Q: The target is the type III secretion system protein PrgE from Bacillota, or possibly one domain of it.

Target sequence: MKYERPQERGNQVNEFSTGTHTGQISKVVKTRSKKGNDMFVLTVTGENEENGVYFLTFGTEYTEANLSYILASIQDNGVDIPDEIDFGFNKDTFYFLTNKDVYIRVEEQDYNGKKRQAIVDFIPVDEYAKDDMFADGITSEDRGK

Starting minibinder: QEEEEEDEEDADWEAENILTEKEFAIFLAMFLNMLRFFLEANEEGDEEEEEEMMDALGDFRNLLIEQLRLYLARAARQ

Here is the predicted structure of the unmutated complex.
């Protein structure tokens, strides 16, 4: 590696680029939404020191699906999902999610010409592998196996 | 229904629920980015989009305020 003396480092955050990534849930924070819903805030750290955040809100019609996608992504990273945990807003889930490898999808949010990157989903390995495109010829047309 | 079991549970979560200084700086940067995004969107957004964005900003702001209080309490012990 060729060394170059850094000039000055601002307090900058590396964002994930648009697309799918591997990452790790490096921190879970329990809190409460403004509307009064229990919520976990998940920090996801990427392989290139990217950082992103995902808000998991409990008590909505979407909670079970959202949590299931997170668990599926963890499972696809080689982790058995324990039957004894009642997954929800509780200590066991909080600790289970911490330090788990995941796959995520990041989308660019564009609003009046301003852009930011946001983690929109946790995804299973087959969605990650499809976007990674191991070969240019691999498309949904090849799903015959 | 004794608090002994909940004390163990509470102690574990509470210790893990505090952001480090680095983590807080990342959250603050993300909040400021979202705020800027909201302010510029509000020029052309309708009332429904404005309300959803304000709710999200409020949740993020409350999280940061709570975490700042916890960070300061931890720093005072060190």
């Amino acid at each position: 590696m060729k060394y170059e003396r850094p000039q000055e480092r601002g307090n900058q955050v590396n964002e994930f680029s648009t697309g799918t990534h591997t990452g790790q849930i490096s921190k879970v924070v329990k809190t409460r939404s403004k509307k009064g819903n229990d919520m976990f805030v998940l920090t996801v750290t990427g392989e290139n020191e990217e950082n992103g955040v995902y808000f998991l809100t409990f008590g909505t019609e979407y909670t079970e699906a959202n949590l299931s996608y997170i668990l599926a992504s963890i499972q696809d990273n080689g982790v058995d999902i324990p039957d004894e945990i009642d997954f929800g807003f509780n200590k066991d889930t909080f600790y289970f999610l911490t330090n788990k490898d995941v796959y995520i999808r990041v989308e660019e949010q564009d609003y009046n010409g301003k852009k930011r990157q946001a983690i929109v989903d946790f995804i299973p390995v087959d969605e990650y592998a499809k976007d990674d495109m191991f070969a240019d010829g691999i498309t949904s047309e090849d799903r015959g196996k | 229904q004794e608090e002994e079991e909940e004390d163990e549970e509470d102690a574990d979560w509470e210790a893990e629920n505090i952001l480090t200084e680095k983590e807080f700086a990342i959250f603050l940067a993300m909040f400021l980015n979202m705020l800027r995004f909201f302010l510029e969107a509000n020029e052309e957004g309708d009332e429904e989009e404005e309300e959803e964005m304000m709710d999200a900003l409020g949740d993020f702001r409350n999280l940061l305020i709570e975490q700042l209080r916890l960070y300061l309490a931890r720093a005072a012990r060190q």

A: Nothing here has been measured; all structures and effects on binding are computational predictions.

Q: What does the binder substitution L19M do?

A: It improves predicted binding and is carried forward. The model cannot place the starting design reliably, but now M19, in a binder loop, rests against V29 on a target strand. Flexible, nonpolar methionine plausibly suits that valine, though there are no dependable leucine contacts for comparison.

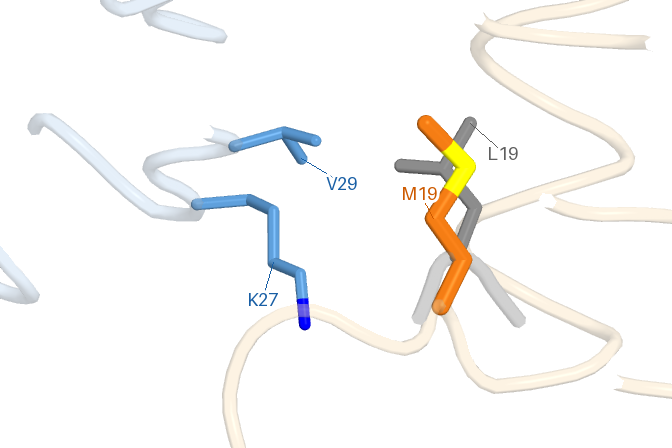
L19M near target K27 and V29, with the old side chain gray, the new one orange and target residues blue. Only one of the repeated predictions is pictured each time, with dashes for its possible hydrogen bonds; the discussion ignores those that don't recur across predictions.

Q: What about M53H, in the binder's third helix?

A: Predicted binding is essentially unchanged, so methionine stays. Both side chains lie against target Y111, suggesting that this ring accepts either neighbor. Elsewhere, binder D12 loses a backbone hydrogen bond with target Y95.

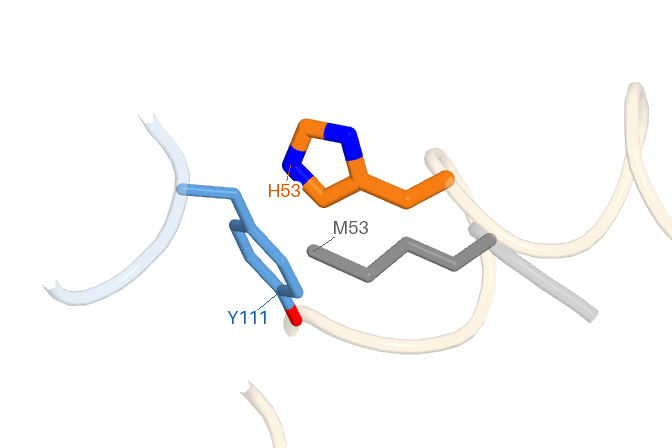
M53H beside target Y111.

Q: How does E14D/E23M compare with the best design so far?

A: It is inferior by the score, and its placement becomes uncertain. Binder E14, in the first helix, formed a salt bridge with target K30, and E23, in the second, formed one with target K27. Aspartate has less reach and methionine has no charge, so either substitution could be responsible.

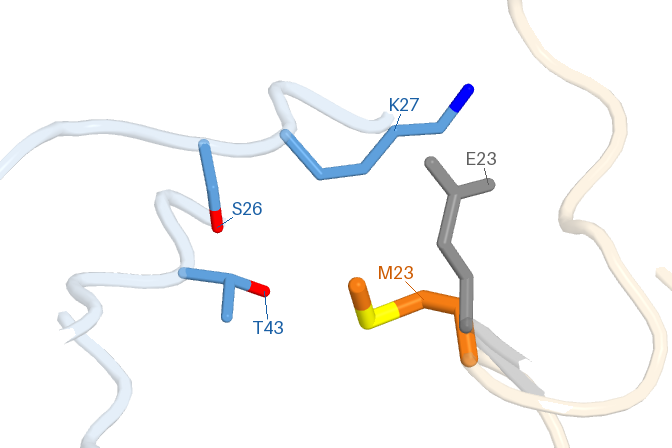
E23M with target S26, K27 and T43.

Q: And E16M/N17L/A41V/D59Q?

A: The calculation strongly disfavors it and finds no trustworthy arrangement. Binder E16, N17, A41 and D59 made hydrogen bonds involving the backbone at target K27, K30, N112 and K34, respectively. Leucine cannot supply N17's side-chain bond, and valine may crowd target Y111 and K114, but the individual costs cannot be separated.

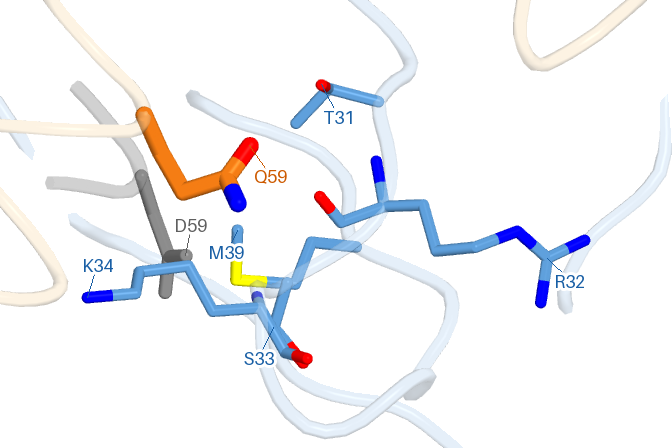
D59Q near target T31, R32, S33, K34 and M39, with the variant laid onto the earlier design's pose.

Q: What happens with N17V/E49L?

A: This variant is less likely to bind, by the model, which again cannot settle its position. Valine lacks the amide with which binder N17 bonded to the backbone of target K30. That is a plausible cost, but E49, which lay against target Y111 from the binder's third helix, changes too.

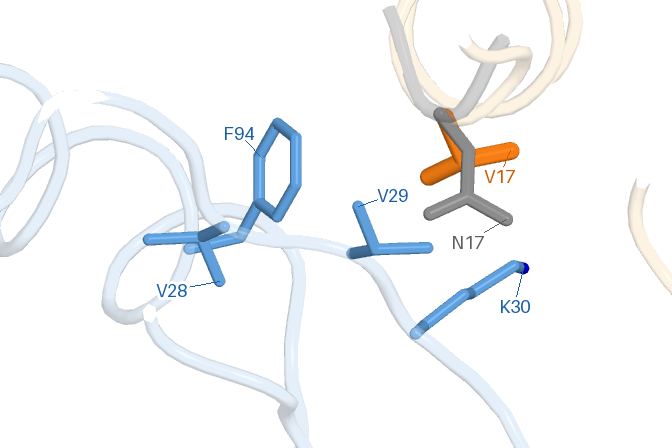
N17V with target V28, V29, K30 and F94.

Q: How does I18L fare?

A: The score is about level, and isoleucine is retained. This binder loop residue makes a backbone hydrogen bond with target K27 in both versions, which probably explains the tolerance. New contacts elsewhere, including bonds from binder N62 to the backbone of target R32 and S33, bring no clear advantage.

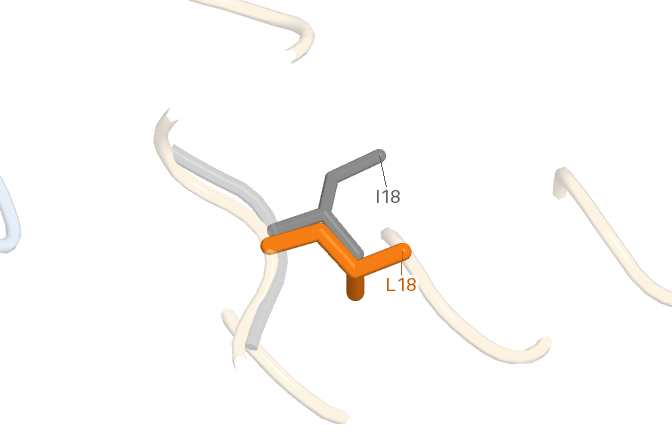
I18L, with no target residue close enough to be drawn.

Q: What is the effect of E16D?

A: It is expected to enhance affinity and joins L19M in the best design so far. Binder E16 leaned against target F94 and Y95. Aspartate gives up F94 but adds a hydrogen bond to Y95, keeping the backbone bond with target K27. The shorter side chain may position its carboxylate better for the tyrosine, although binder D12 loses its own bond there.

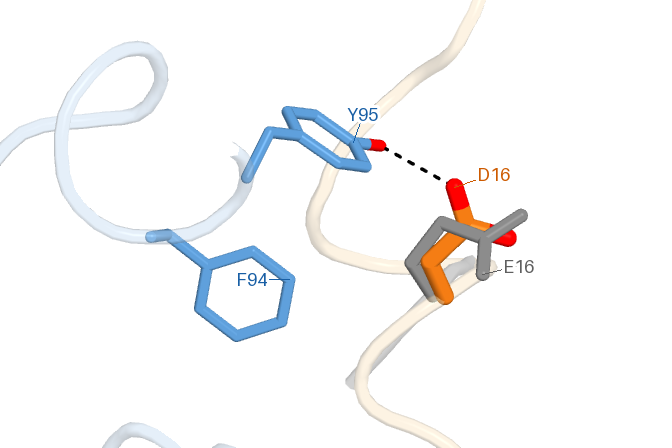
E16D beside target F94 and Y95.

Q: And N33D, in the binder's second helix?

A: The calculation has no real preference, so asparagine remains. Neither residue touches the target consistently, which may be why the added charge matters little. Elsewhere, binder E9 and D12 gain backbone bonds with target K91 and Y95, while binder W13 loses touch with target F89.

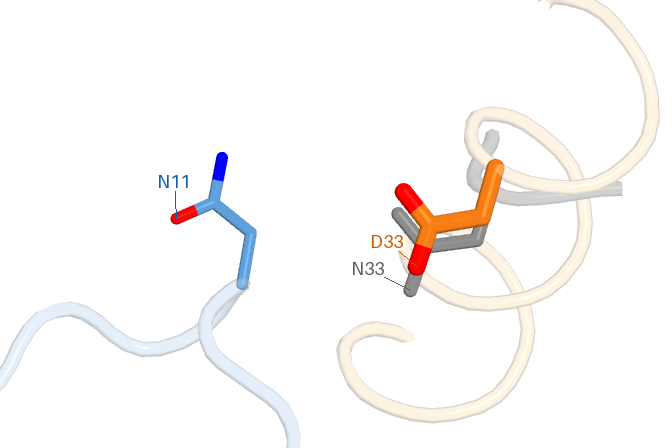
N33D near target N11.

Q: What does A11P do in the first helix?

A: It leaves predicted binding about the same and is not kept. Binder A11 only grazed target K91 and Y95, whereas proline sits against Y95. Proline often disrupts helices but can fit near their beginnings, which may explain why it is tolerated.

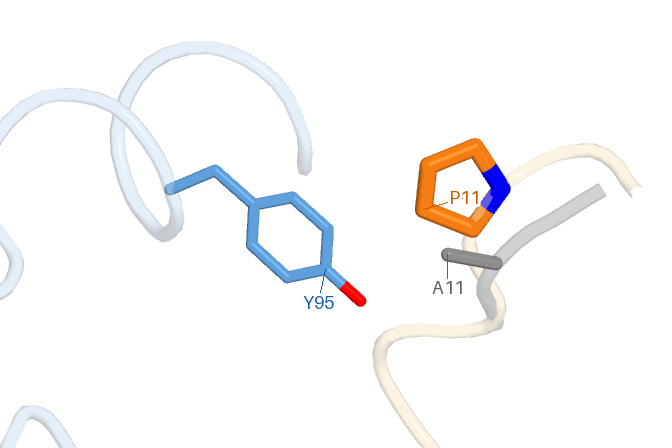
A11P beside target Y95.

Q: How does N17T/M19D/M34K/A41W turn out?

A: Predicted binding is reduced. Binder T17 keeps target F94 but loses V29 and the K30 backbone bond, and charged D19 leaves target V29. Binder K34 loses methionine's faint contacts, while bulky W41 retains target Y111 but not K114 or N112. Weaker contact along the target's V29 strand may contribute, though no substitution is tested alone.

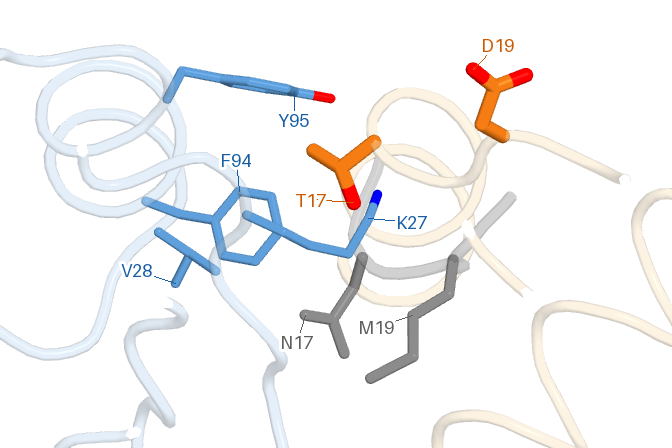
N17T and M19D with target K27, V28, F94 and Y95, the old binder laid onto the new pose.

Q: What about E44S/L63A?

A: The calculation strongly favors it, and both substitutions are carried forward. At the end of the binder's second helix, E44 had no consistent partner, whereas serine hydrogen-bonds to N112 in a target loop. In the third helix, L63 pressed against target V29 and T31, while alanine only brushes target T31 and V41.

Less bulk may let that helix settle better, since neighboring N62 gains a backbone bond with target T31. Binder M34 also gains contact with target R116. Either substitution, or both, could account for the gain.

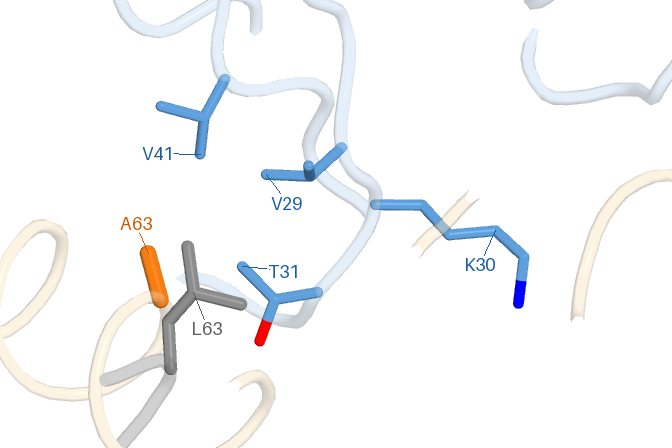
L63A with target V29, K30, T31 and V41.

Q: What follows from D59N?

A: It is expected to reduce affinity, so aspartate stays. Both binder residues touch target S33, M39 and F55 and bond to the K34 backbone, so local contacts do not explain the result. Losing negative charge near the target's lysines might matter. Farther away, binder I18 loses its bond with target K27, and binder M19 moves from target V29 to K27.

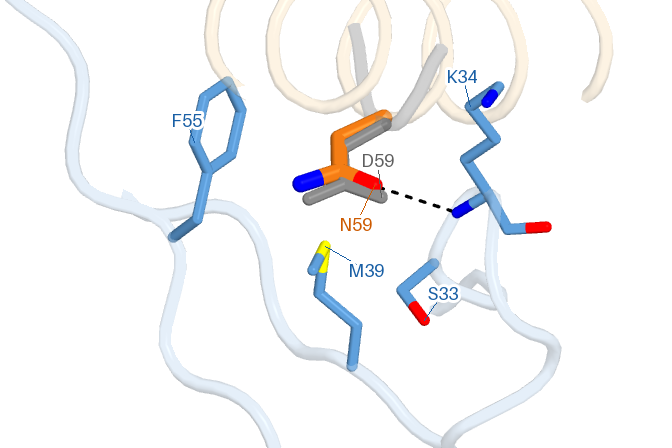
D59N among target S33, K34, M39 and F55.

Q: And N17E/M53I/D55E/N62Q?

A: By the score, it is far inferior. Binder E17 loses the bond to target K30's backbone, and Q62 loses asparagine's bonds along target T31, R32 and S33. Binder D55 formed salt bridges with target K34 and K35, but glutamate keeps only K35. Binder I53 still meets target Y111. The three longer polar side chains may fit poorly where shorter ones made precise bonds.

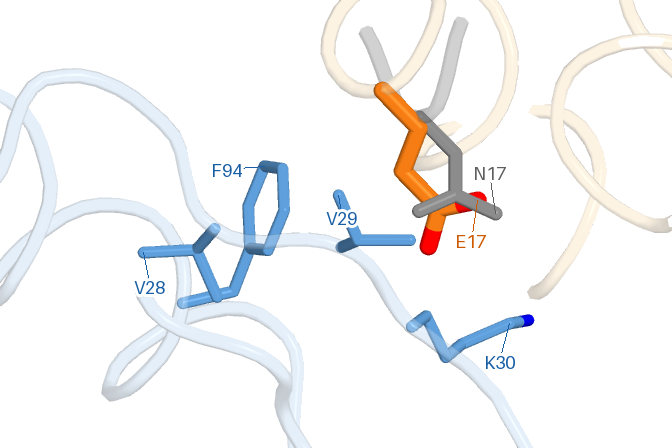
N17E with target V28, V29, K30 and F94.

Q: What does the model make of E9K/F27Y?

A: It rates this variant much less likely to bind. Binder position 9 skims target K91 and position 27 rests on target V41 both before and after, so these contacts explain little. Lysine could repel K91, or tyrosine's hydroxyl could suit the nonpolar patch poorly. Binder D12 also loses its salt bridge with K91, and binder M34 leaves target R116.

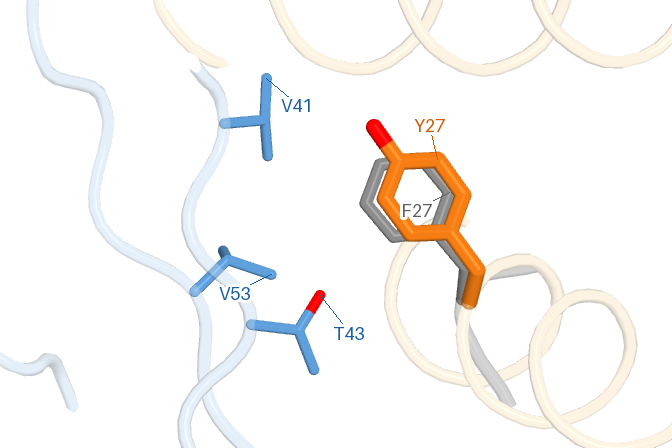
F27Y near target V41, T43 and V53.

Q: How about F60Y/E66D, both in the third helix?

A: Predicted binding improves, and the pair enters the best design so far. Binder Y60 covers target V53 and F55 as phenylalanine did, while D66 hydrogen-bonds to target T31, which glutamate merely touched. Binder F27 and M30 also gain contact with V53. The new bond and fuller nonpolar coverage may both help, but neither substitution can be credited alone.

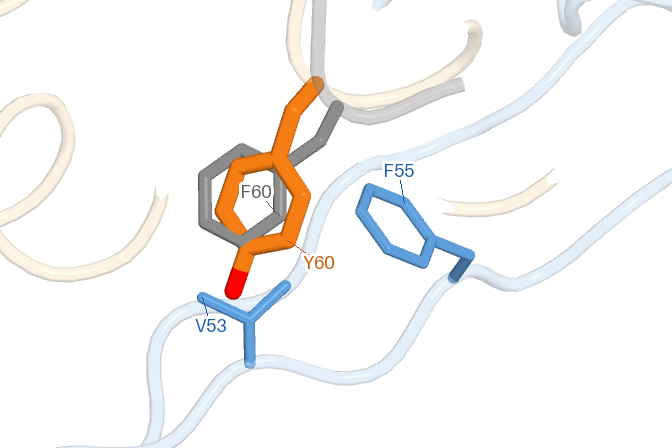
F60Y against target V53 and F55.

Q: What happens with E23D/M54H?

A: A large reduction in affinity is expected. Binder E23 lay along target K27 and formed a salt bridge with it, whereas aspartate makes no lasting contact. Binder H54 gains a hydrogen bond with target K34, which methionine hardly reached, and binder F27 loses target V53. Both variants replacing E23 fare worse, suggesting that its reach and charge matter, though each carries a second substitution.

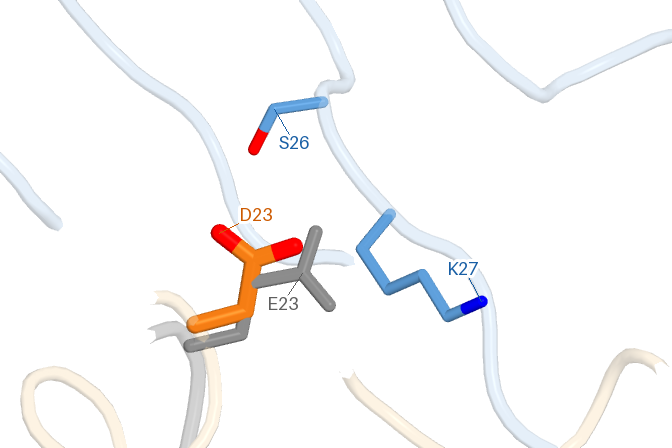
E23D near target S26 and K27.

Q: And W13F/G45M/A56E/D59N?

A: The calculation favors this variant, so all four are kept. Binder F13 retains target K30, K91, F94 and Y95 but gives up tryptophan's contacts with F40, F89 and N90. In a binder loop, M45 reaches target Y111, where glycine only skirted N112. Binder E56 lies against target F55, which alanine scarcely met, and adds a salt bridge with target R116.

Binder N59 keeps aspartate's contacts. Since D59N alone was disfavored, the other substitutions may outweigh it or change its effect. The gain comes despite binder D12 and E14 losing salt bridges with target K91 and K30.

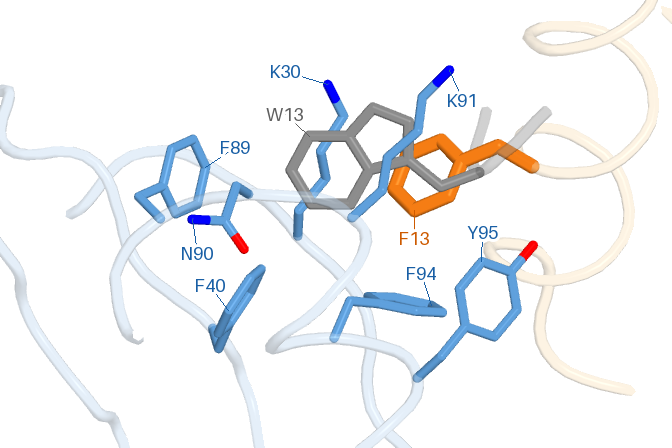
W13F among target K30, F40, F89, N90, K91, F94 and Y95.

Q: Which design is best overall?

A: That last variant, carrying W13F/E16D/L19M/E44S/G45M/A56E/D59N/F60Y/L63A/E66D. Its predicted binding is greatly improved over the start, and its interface is modelled with confidence.

Final sequence: QEEEEEDEEDADFEADNIMTEKEFAIFLAMFLNMLRFFLEANESMDEEEEEEMMDELGNYRNALIDQLRLYLARAARQ

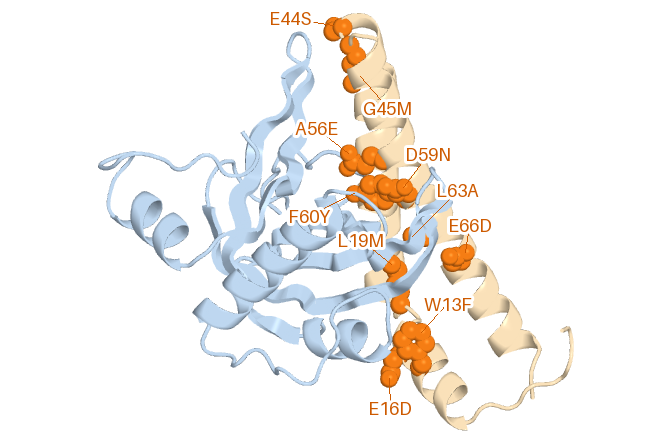
The whole final complex, with the target pale blue, the binder pale orange and side chains that differ from the start as orange spheres.

Q: What does this target want from a binder?

A: The predictions favor nonpolar and aromatic side chains over several patches. Binder F13 meets target F94 and Y95, and M19 covers target V29. Binder F27, M30 and Y60 surround target V53, while F37, A41, M45 and M53 gather around target Y111.

They also favor short polar residues for hydrogen bonding: binder D16 for target Y95, N17 for the K30 backbone, N62 for the T31 to S33 stretch, and D66 for T31. Acidic residues match the target's positive charges, with binder D10 at K91, E23 at K27, D55 at K34 and K35, and E56 at R116. Small residues at binder positions 44 and 63 are favored as a pair.

The calculations argue against replacing binder N17 or E23, enlarging A41, lengthening D55 or N62, and combining E9K with F27Y. All of those warnings come from variants with several substitutions, so the blame on any one position remains an inference.